# Side-chain edits in a minibinder against a halobacterial Fic protein

The target is Filamentation induced by cAMP protein Fic, from Halobacteria.

Target sequence: MVAVLSAWCAVTDNEAHQRANLTVDLREDYQQRYQSERSGNILQLVMQLFEDPYLDVNTAADWLDVEYSTENRLVGQLEEDGILEELTRKKRNRFYRASEVFEIINKPIDQL

Starting binder: SEDEEYNAIVEFLMPVYKKARELKKQGASREAIKAFLKGALEFVKENAKSKENIEFARNMLRDIEAFVLQ

Co-folded model of the target and the binder:
């Protein structure tokens, strides 16, 4: 009985540990890709995706205290770089998701 | 059209996501959050016509649940 409980605890702890390691690795990869940017805005935006992987351009512009056109350009860069994927299919009020971040949380470990 | 319905579903699910996060921060139980998200899915099923759009909503709500309850 004790061995069964210990094995169950070890299995659940191992998966959480693996997801945490994958998250750290992804965060480091993003940081290396964007840490040399002059303004720091794109790095701040990218790091925020680990707190909230869903993004709308207006809310992100307010959060960064930048003009909408500046934020739209940063989001466009992150989409081009494969960091963000647009969920909407429209010209205005667009919503995005950080798919790599989301997949670490939601996919089975063996599919990552 | 199906694309208009799809965009309406995304626009509906973003506030649903934000509310689920707020509920979690306020200490709502896992059961309360799951019930809230199930209600959102039922609303989509009652109002959407496309089976493909309903399946998208189901998958997105499952993803939201996993992220919020992690």
């Amino acid at each position: 009985m004790v061995a069964v409980l210990s094995a169950w605890c070890a299995v659940t702890d191992n998966e959480a540990h693996q997801r945490a390691n994958l998250t750290v690795d992804l965060r480091e990869d993003y940081q290396q890709r964007y840490q040399s940017e002059r303004s720091g805005n794109i790095l701040q935006l990218v790091m925020q995706l680990f707190e909230d992987p869903y993004l709308d351009v207006n809310t992100a512009a307010d959060w960064l205290d930048v003009e909408y056109s500046t934020e739209n350009r940063l989001v466009g860069q992150l989409e081009e770089d494969g960091i963000l994927e647009e969920l909407t299919r429209k010209k205005r009020n667009r919503f995005y998701r950080a798919s790599e971040v989301f997949e670490i949380i939601n996919k089975p470990i063996d599919q990552l | 059209s199906e694309d208009e319905e799809y965009n309406a579903i995304v626009e509906f699910l973003m506030p649903v996501y934000k509310k689920a996060r707020e509920l979690k921060k306020q200490g709502a139980s896992r059961e309360a959050i799951k019930a809230f998200l199930k209600g959102a899915l039922e609303f989509v099923k009652e109002n959407a016509k496309s089976k493909e759009n309903i399946e998208f909503a189901r998958n997105m709500l499952r993803d939201i649940e996993a992220f919020v309850l992690q």

None of these binders was made or assayed, so every structure and binding effect described here is a prediction.

## The contacts around target D52 and Y54

The first variant combined R to E at position 21 with D to Q at position 63. Binder R21 had formed a salt bridge with target D52 and a hydrogen bond to the backbone of E51, while binder D63 had paired with target R97 and rested against F102. Computed binding went down sharply, and no reliable pose emerged. One edit put an acid beside target acids and the other removed R97's charged partner, so either could have been responsible.

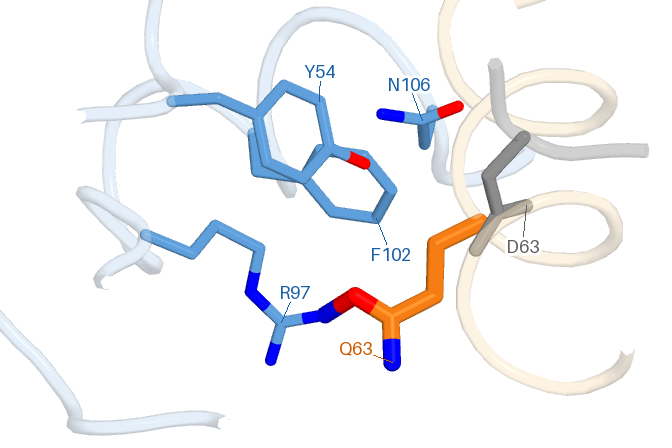
D to Q at position 63 near target Y54, R97, F102 and N106, with the old side chain gray, the new one orange and target residues blue. Each close-up shows one of several predicted models, with close polar atoms joined by dashes; the text follows the consensus of the predictions, so the two can differ.

Next came Y to M at position 17, where the tyrosine had hydrogen-bonded to target D52 and lain against D52 and Y54. This variant ranked far worse than the starting design, which was still the template (the best design so far). The model could not place it with confidence. Methionine has neither a ring nor a hydroxyl, and one or both probably mattered.

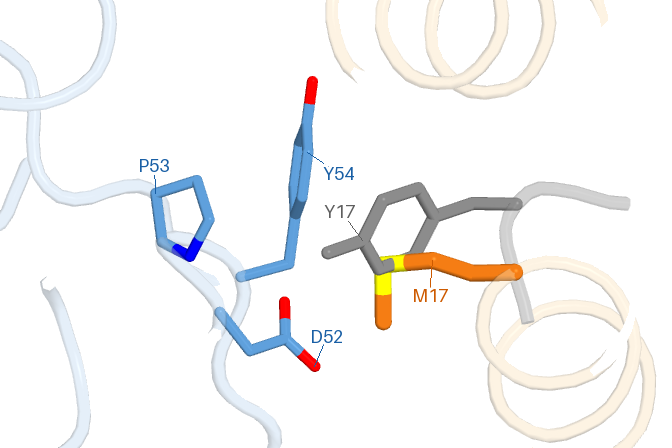
Y to M at position 17, beside target D52, P53 and Y54.

F to M at position 67 replaced a ring that had touched target P53, F102 and I105. Computed binding held about level, and the template stayed. The methionine kept P53 and F102 and traded I105 for Y54, while binder D63 lost its salt bridge to target R97. This patch apparently accepted a flexible hydrophobic chain as well as a ring.

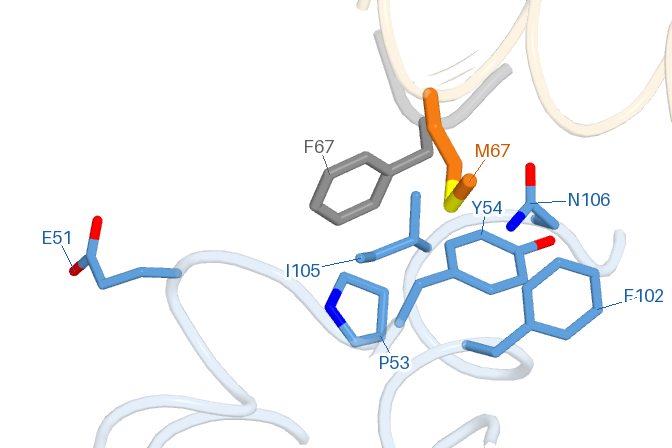
F to M at position 67, among target P53, Y54, F102 and I105.

## The R89 loop, F95 and the R97 side

Another variant paired N to D at position 7 with D to E at position 63. The asparagine had leaned on target R89 and hydrogen-bonded to its backbone, and the aspartate had engaged R97 and F102. The pair outperformed the template in silico and replaced it. Both positions kept their contacts, binder E63 also reached target N106, and binder E11 settled against target K90. An added acid may have suited the basic loop around R89, although neither edit was tried alone on this template.

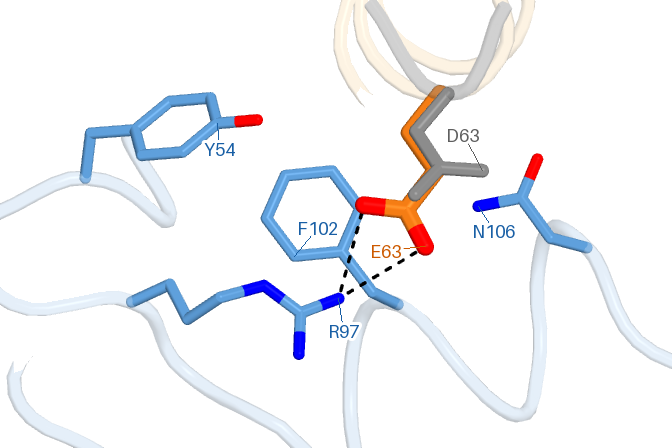
D to E at position 63, with target Y54, R97, F102 and N106.

M to L at position 14 altered a side chain that had sat against target Y54 and F95. Computed binding dropped steeply, leaving no trustworthy pose. Leucine is similarly hydrophobic but shorter and branched, which suggests that shape mattered between these rings.

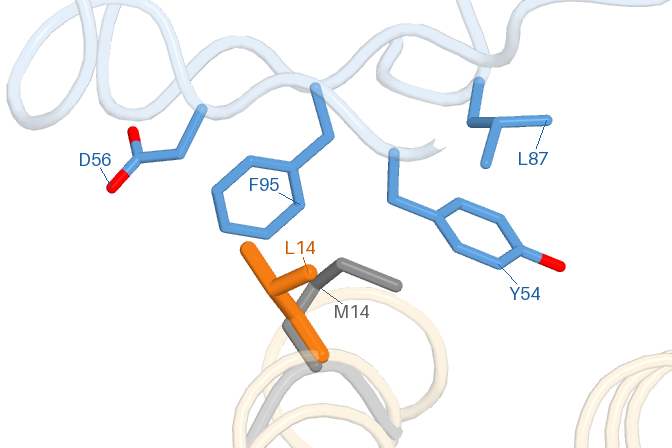
M to L at position 14, near target Y54, L87 and F95.

With R to K at position 62, the edited residue had only grazed target N106. The variant ranked about even and was not kept. Lysine grazed N106 too, as might be expected of a conservative swap at the rim, though binder D7 stopped packing against target R89.

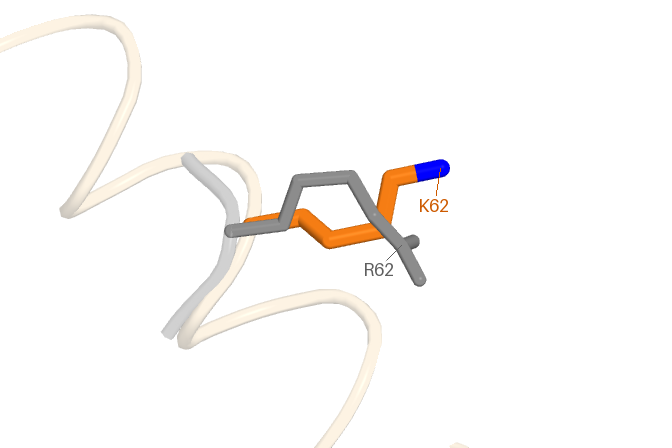
R to K at position 62, with no target residue near enough to draw.

D to A at position 7 was then combined with M to W at position 14. The aspartate had held target R89 and its backbone, and the methionine had contacted Y54 and F95. The result underperformed badly in silico and had no dependable pose. Tryptophan may have been too bulky, but the loss of the acid could also have contributed.

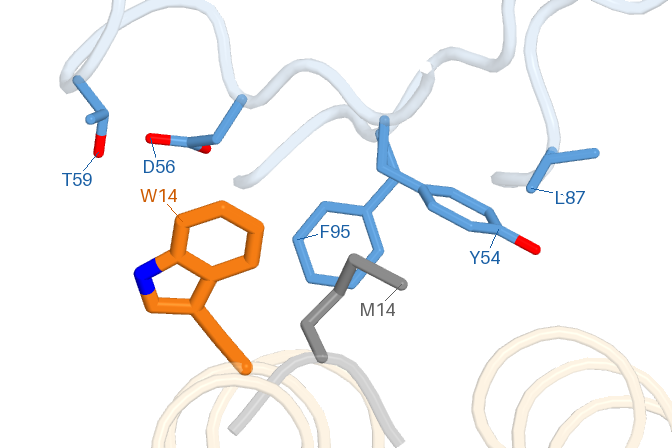
M to W at position 14, with target Y54, D56, L87 and F95.

The next variant carried Y to R at position 17 and F to Y at position 56. Binder Y17 had bonded to target D52 and packed with Y54, whereas binder F56 had merely brushed target L87. It ranked worse. The arginine still touched D52 and Y54 and made a salt bridge to D52, and the new tyrosine skimmed target R89. Binder D7 and E11 picked up contacts, but E11 lost target K90 and binder M60 lost target Y54. Those losses may have outweighed the new charge pair, whichever edit caused them.

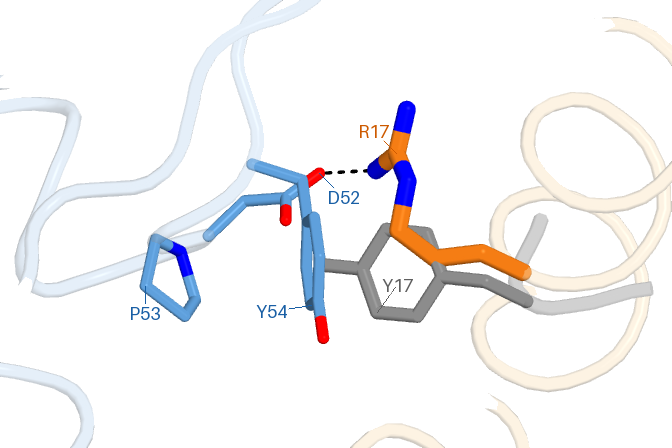
Y to R at position 17, beside target D52, P53 and Y54.

Y to D at position 6 came together with E to W at position 63. The tyrosine had packed against target R89 and bonded to the L87 backbone, and the glutamate had contacted R97, F102 and N106. Computed binding fell heavily, with no convincing pose. Shortening position 6 and removing the acid opposite R97 were both plausible causes.

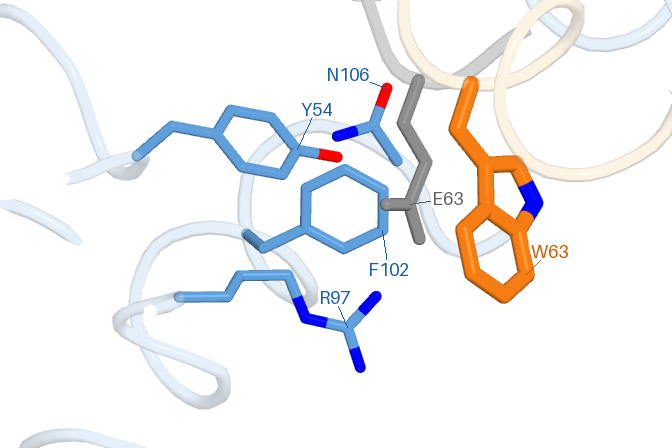
E to W at position 63, near target R97, F102 and N106.

M to W at position 14 appeared again, now with A to Y at position 66. The methionine had lain on target Y54 and F95, while the alanine had scarcely reached I105 and N106. This variant ranked far below the template and could not be docked reliably. A second such result with tryptophan pointed toward crowding at position 14, without isolating it.

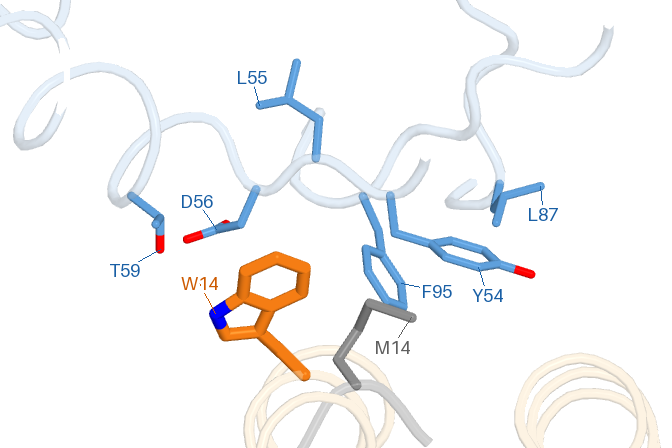
M to W at position 14, surrounded by target Y54, L55, D56, L87 and F95.

Y to R at position 6 changed, on its own, the residue that had met target R89 and the L87 backbone. Computed binding went up substantially, and this became the template. The arginine packed against R89 despite their like charges. Binder D3 gained packing on R89 and binder M60 on target L87, while binder E11, R21 and E63 each lost some packing. Nearby binder acids D3 and D7 may have offset the repulsion, but the contacts did not explain so large a gain.

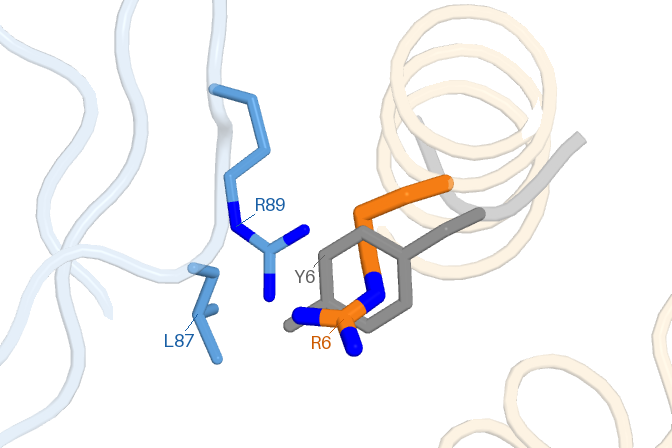
Y to R at position 6, next to target L87 and R89.

D to A at position 7 was then paired with A to S at position 66. The aspartate had bonded to the target R89 backbone and touched R89 and K90, and the alanine had been just within reach of I105 and N106. The variant underperformed in silico. Binder A7 touched only target K91, and S66 remained marginal. Binder E63 gained a hydrogen bond to target N106, but binder E11 lost its salt bridge to target K90. A looser hold on the loop seemed the likelier cause, though the edits were not separated.

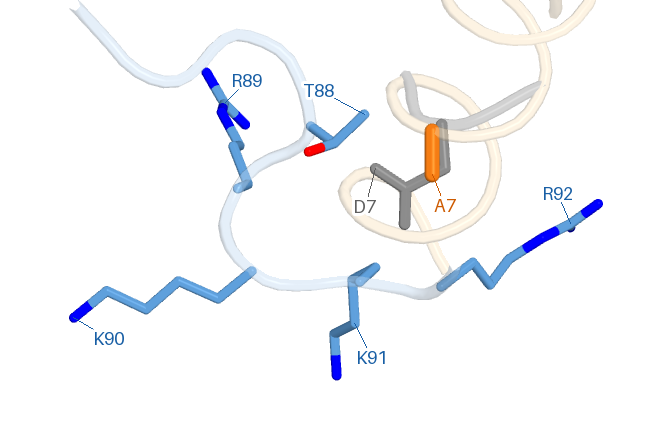
D to A at position 7, along target R89, K90 and K91.

D to E at position 3 accompanied M to F at position 14. The aspartate had been salt-bridged to target R89, and the methionine had rested on Y54 and F95. The pair ranked much worse. Phenylalanine kept both rings and added target L55, D56 and L87, but binder E3 found no lasting partner and binder R6 came off target R89. The larger ring may have displaced the helix, or the longer acid may have released the loop. Extra contacts did not guarantee a better design.

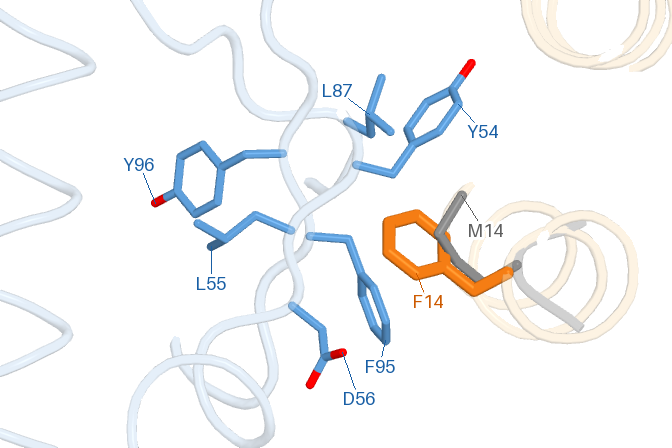
M to F at position 14, among target Y54, L55, D56, L87 and F95.

## The periphery and helix 3

E to L at position 22 involved a residue with no persistent target contact. Computed binding was essentially unchanged, and the template stood. Leucine made no lasting contact either, which probably explained the indifference.

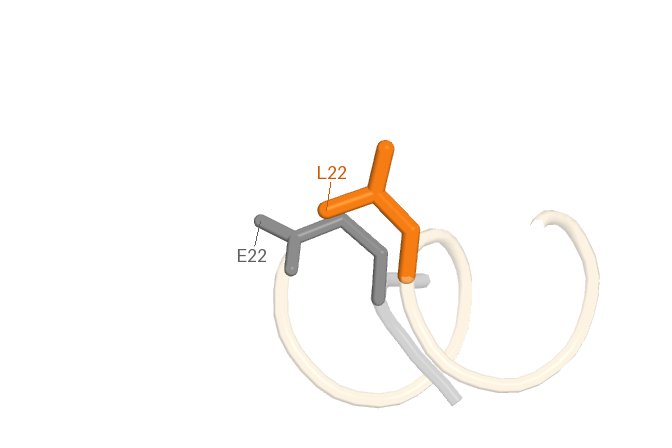
E to L at position 22, with no target residue close enough to show.

R to K at position 62 was repeated on the current template, where the arginine had no stable hold on the target. It again ranked about the same and was left behind. Lysine likewise stayed clear. New links from binder R21 to target E51 and from binder E63 to target N106 brought no evident benefit.

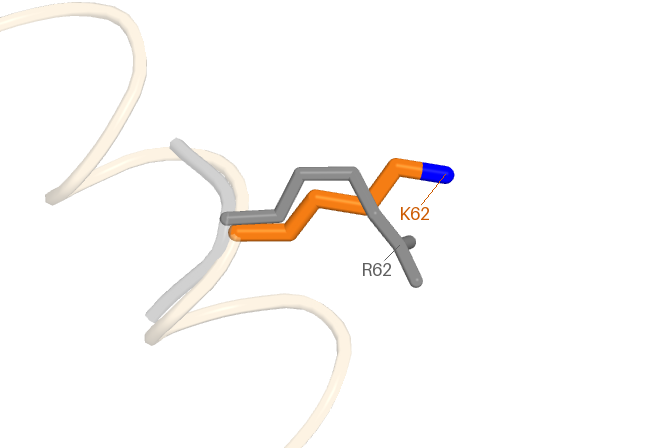
R to K at position 62, too far from the target for any of its residues to be drawn.

E to D at position 63 restored the original residue in place of a glutamate that had paired with target R97 and touched F102. This variant outperformed the template in silico and took its place. Aspartate kept both contacts and hydrogen-bonded to N106. Binder R21 gained a salt bridge to target E51, while binder D3 lost its bridge to target R89. The shorter acid may have fitted more neatly, hinting that the earlier paired gain came from position 7, although the background had since changed.

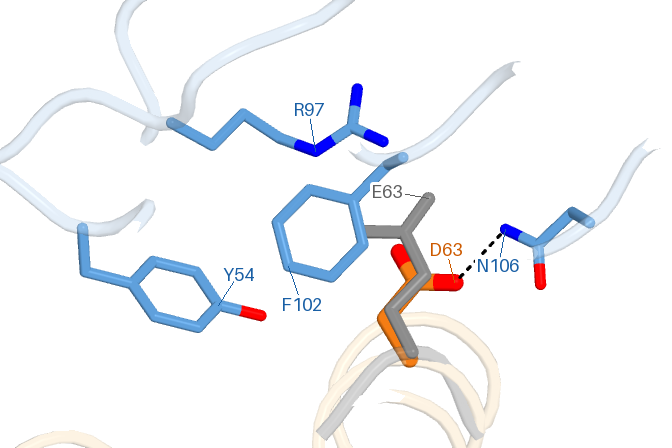
E to D at position 63, with target Y54, R97, F102 and N106.

I to W at position 64 enlarged a residue that had packed against target Y54. Computed binding went down by a wide margin. Tryptophan kept that packing and added a hydrogen bond to Y54, and binder D3 and D7 made new contacts with target K90 and K91. However, binder R6 lost a hydrogen bond to the target L87 backbone, and the salt bridges from binder E11 and R21 to target K90 and E51 disappeared. The bulk probably shifted the whole binder.

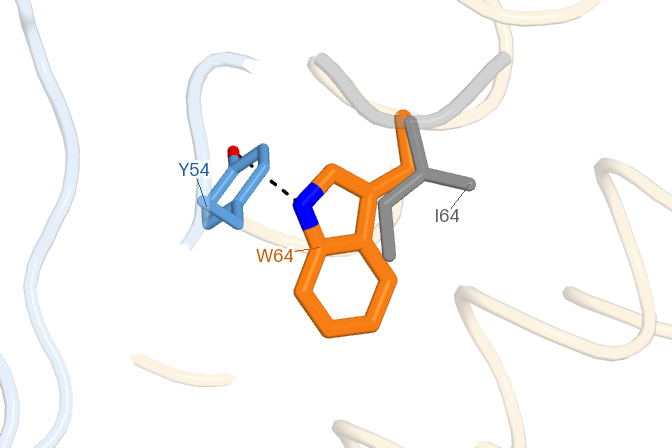
I to W at position 64, against target Y54.

## The interface as a whole

The best design ranked far better than the start and had a confidently predicted interface. Its net edits were Y to R at position 6 and N to D at position 7.

Final binder: SEDEERDAIVEFLMPVYKKARELKKQGASREAIKAFLKGALEFVKENAKSKENIEFARNMLRDIEAFVLQ

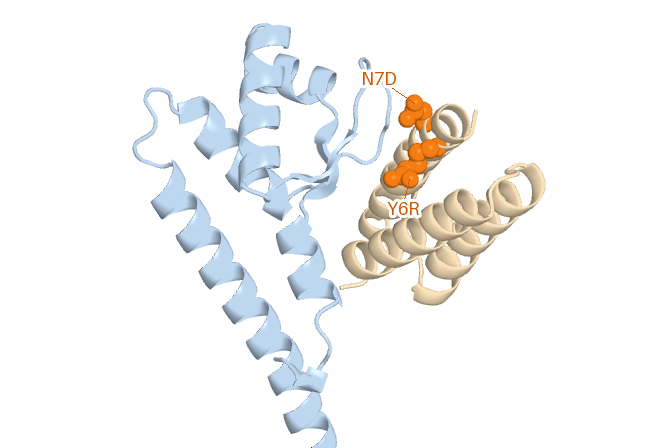
The final complex, with the target pale blue, the binder pale orange and side chains that differ from the start as orange spheres.

The predictions favored a closely fitted hydrophobic center, with binder V10, M14, M60 and I64 covering target Y54, L87 and F95. Position 14 did best as methionine and position 64 as isoleucine. Leucine at 14 and tryptophan at 64 were costly alone, and every variant with a ring at 14 fared poorly. Position 67 accepted phenylalanine or methionine.

Around that center, the models preferred binder Y17 and R21 facing target D52 and E51, and an acid at binder position 63, ultimately aspartate, facing target R97. Along the target's R89 and K90 loop, they favored binder R6 flanked by the acids D3, D7 and E11. Binder positions 22 and 62 were indifferent to the swaps tried. On these predictions, the things to avoid are extra bulk in the center, methionine at position 17, and edits that strip away the surrounding charge pairs.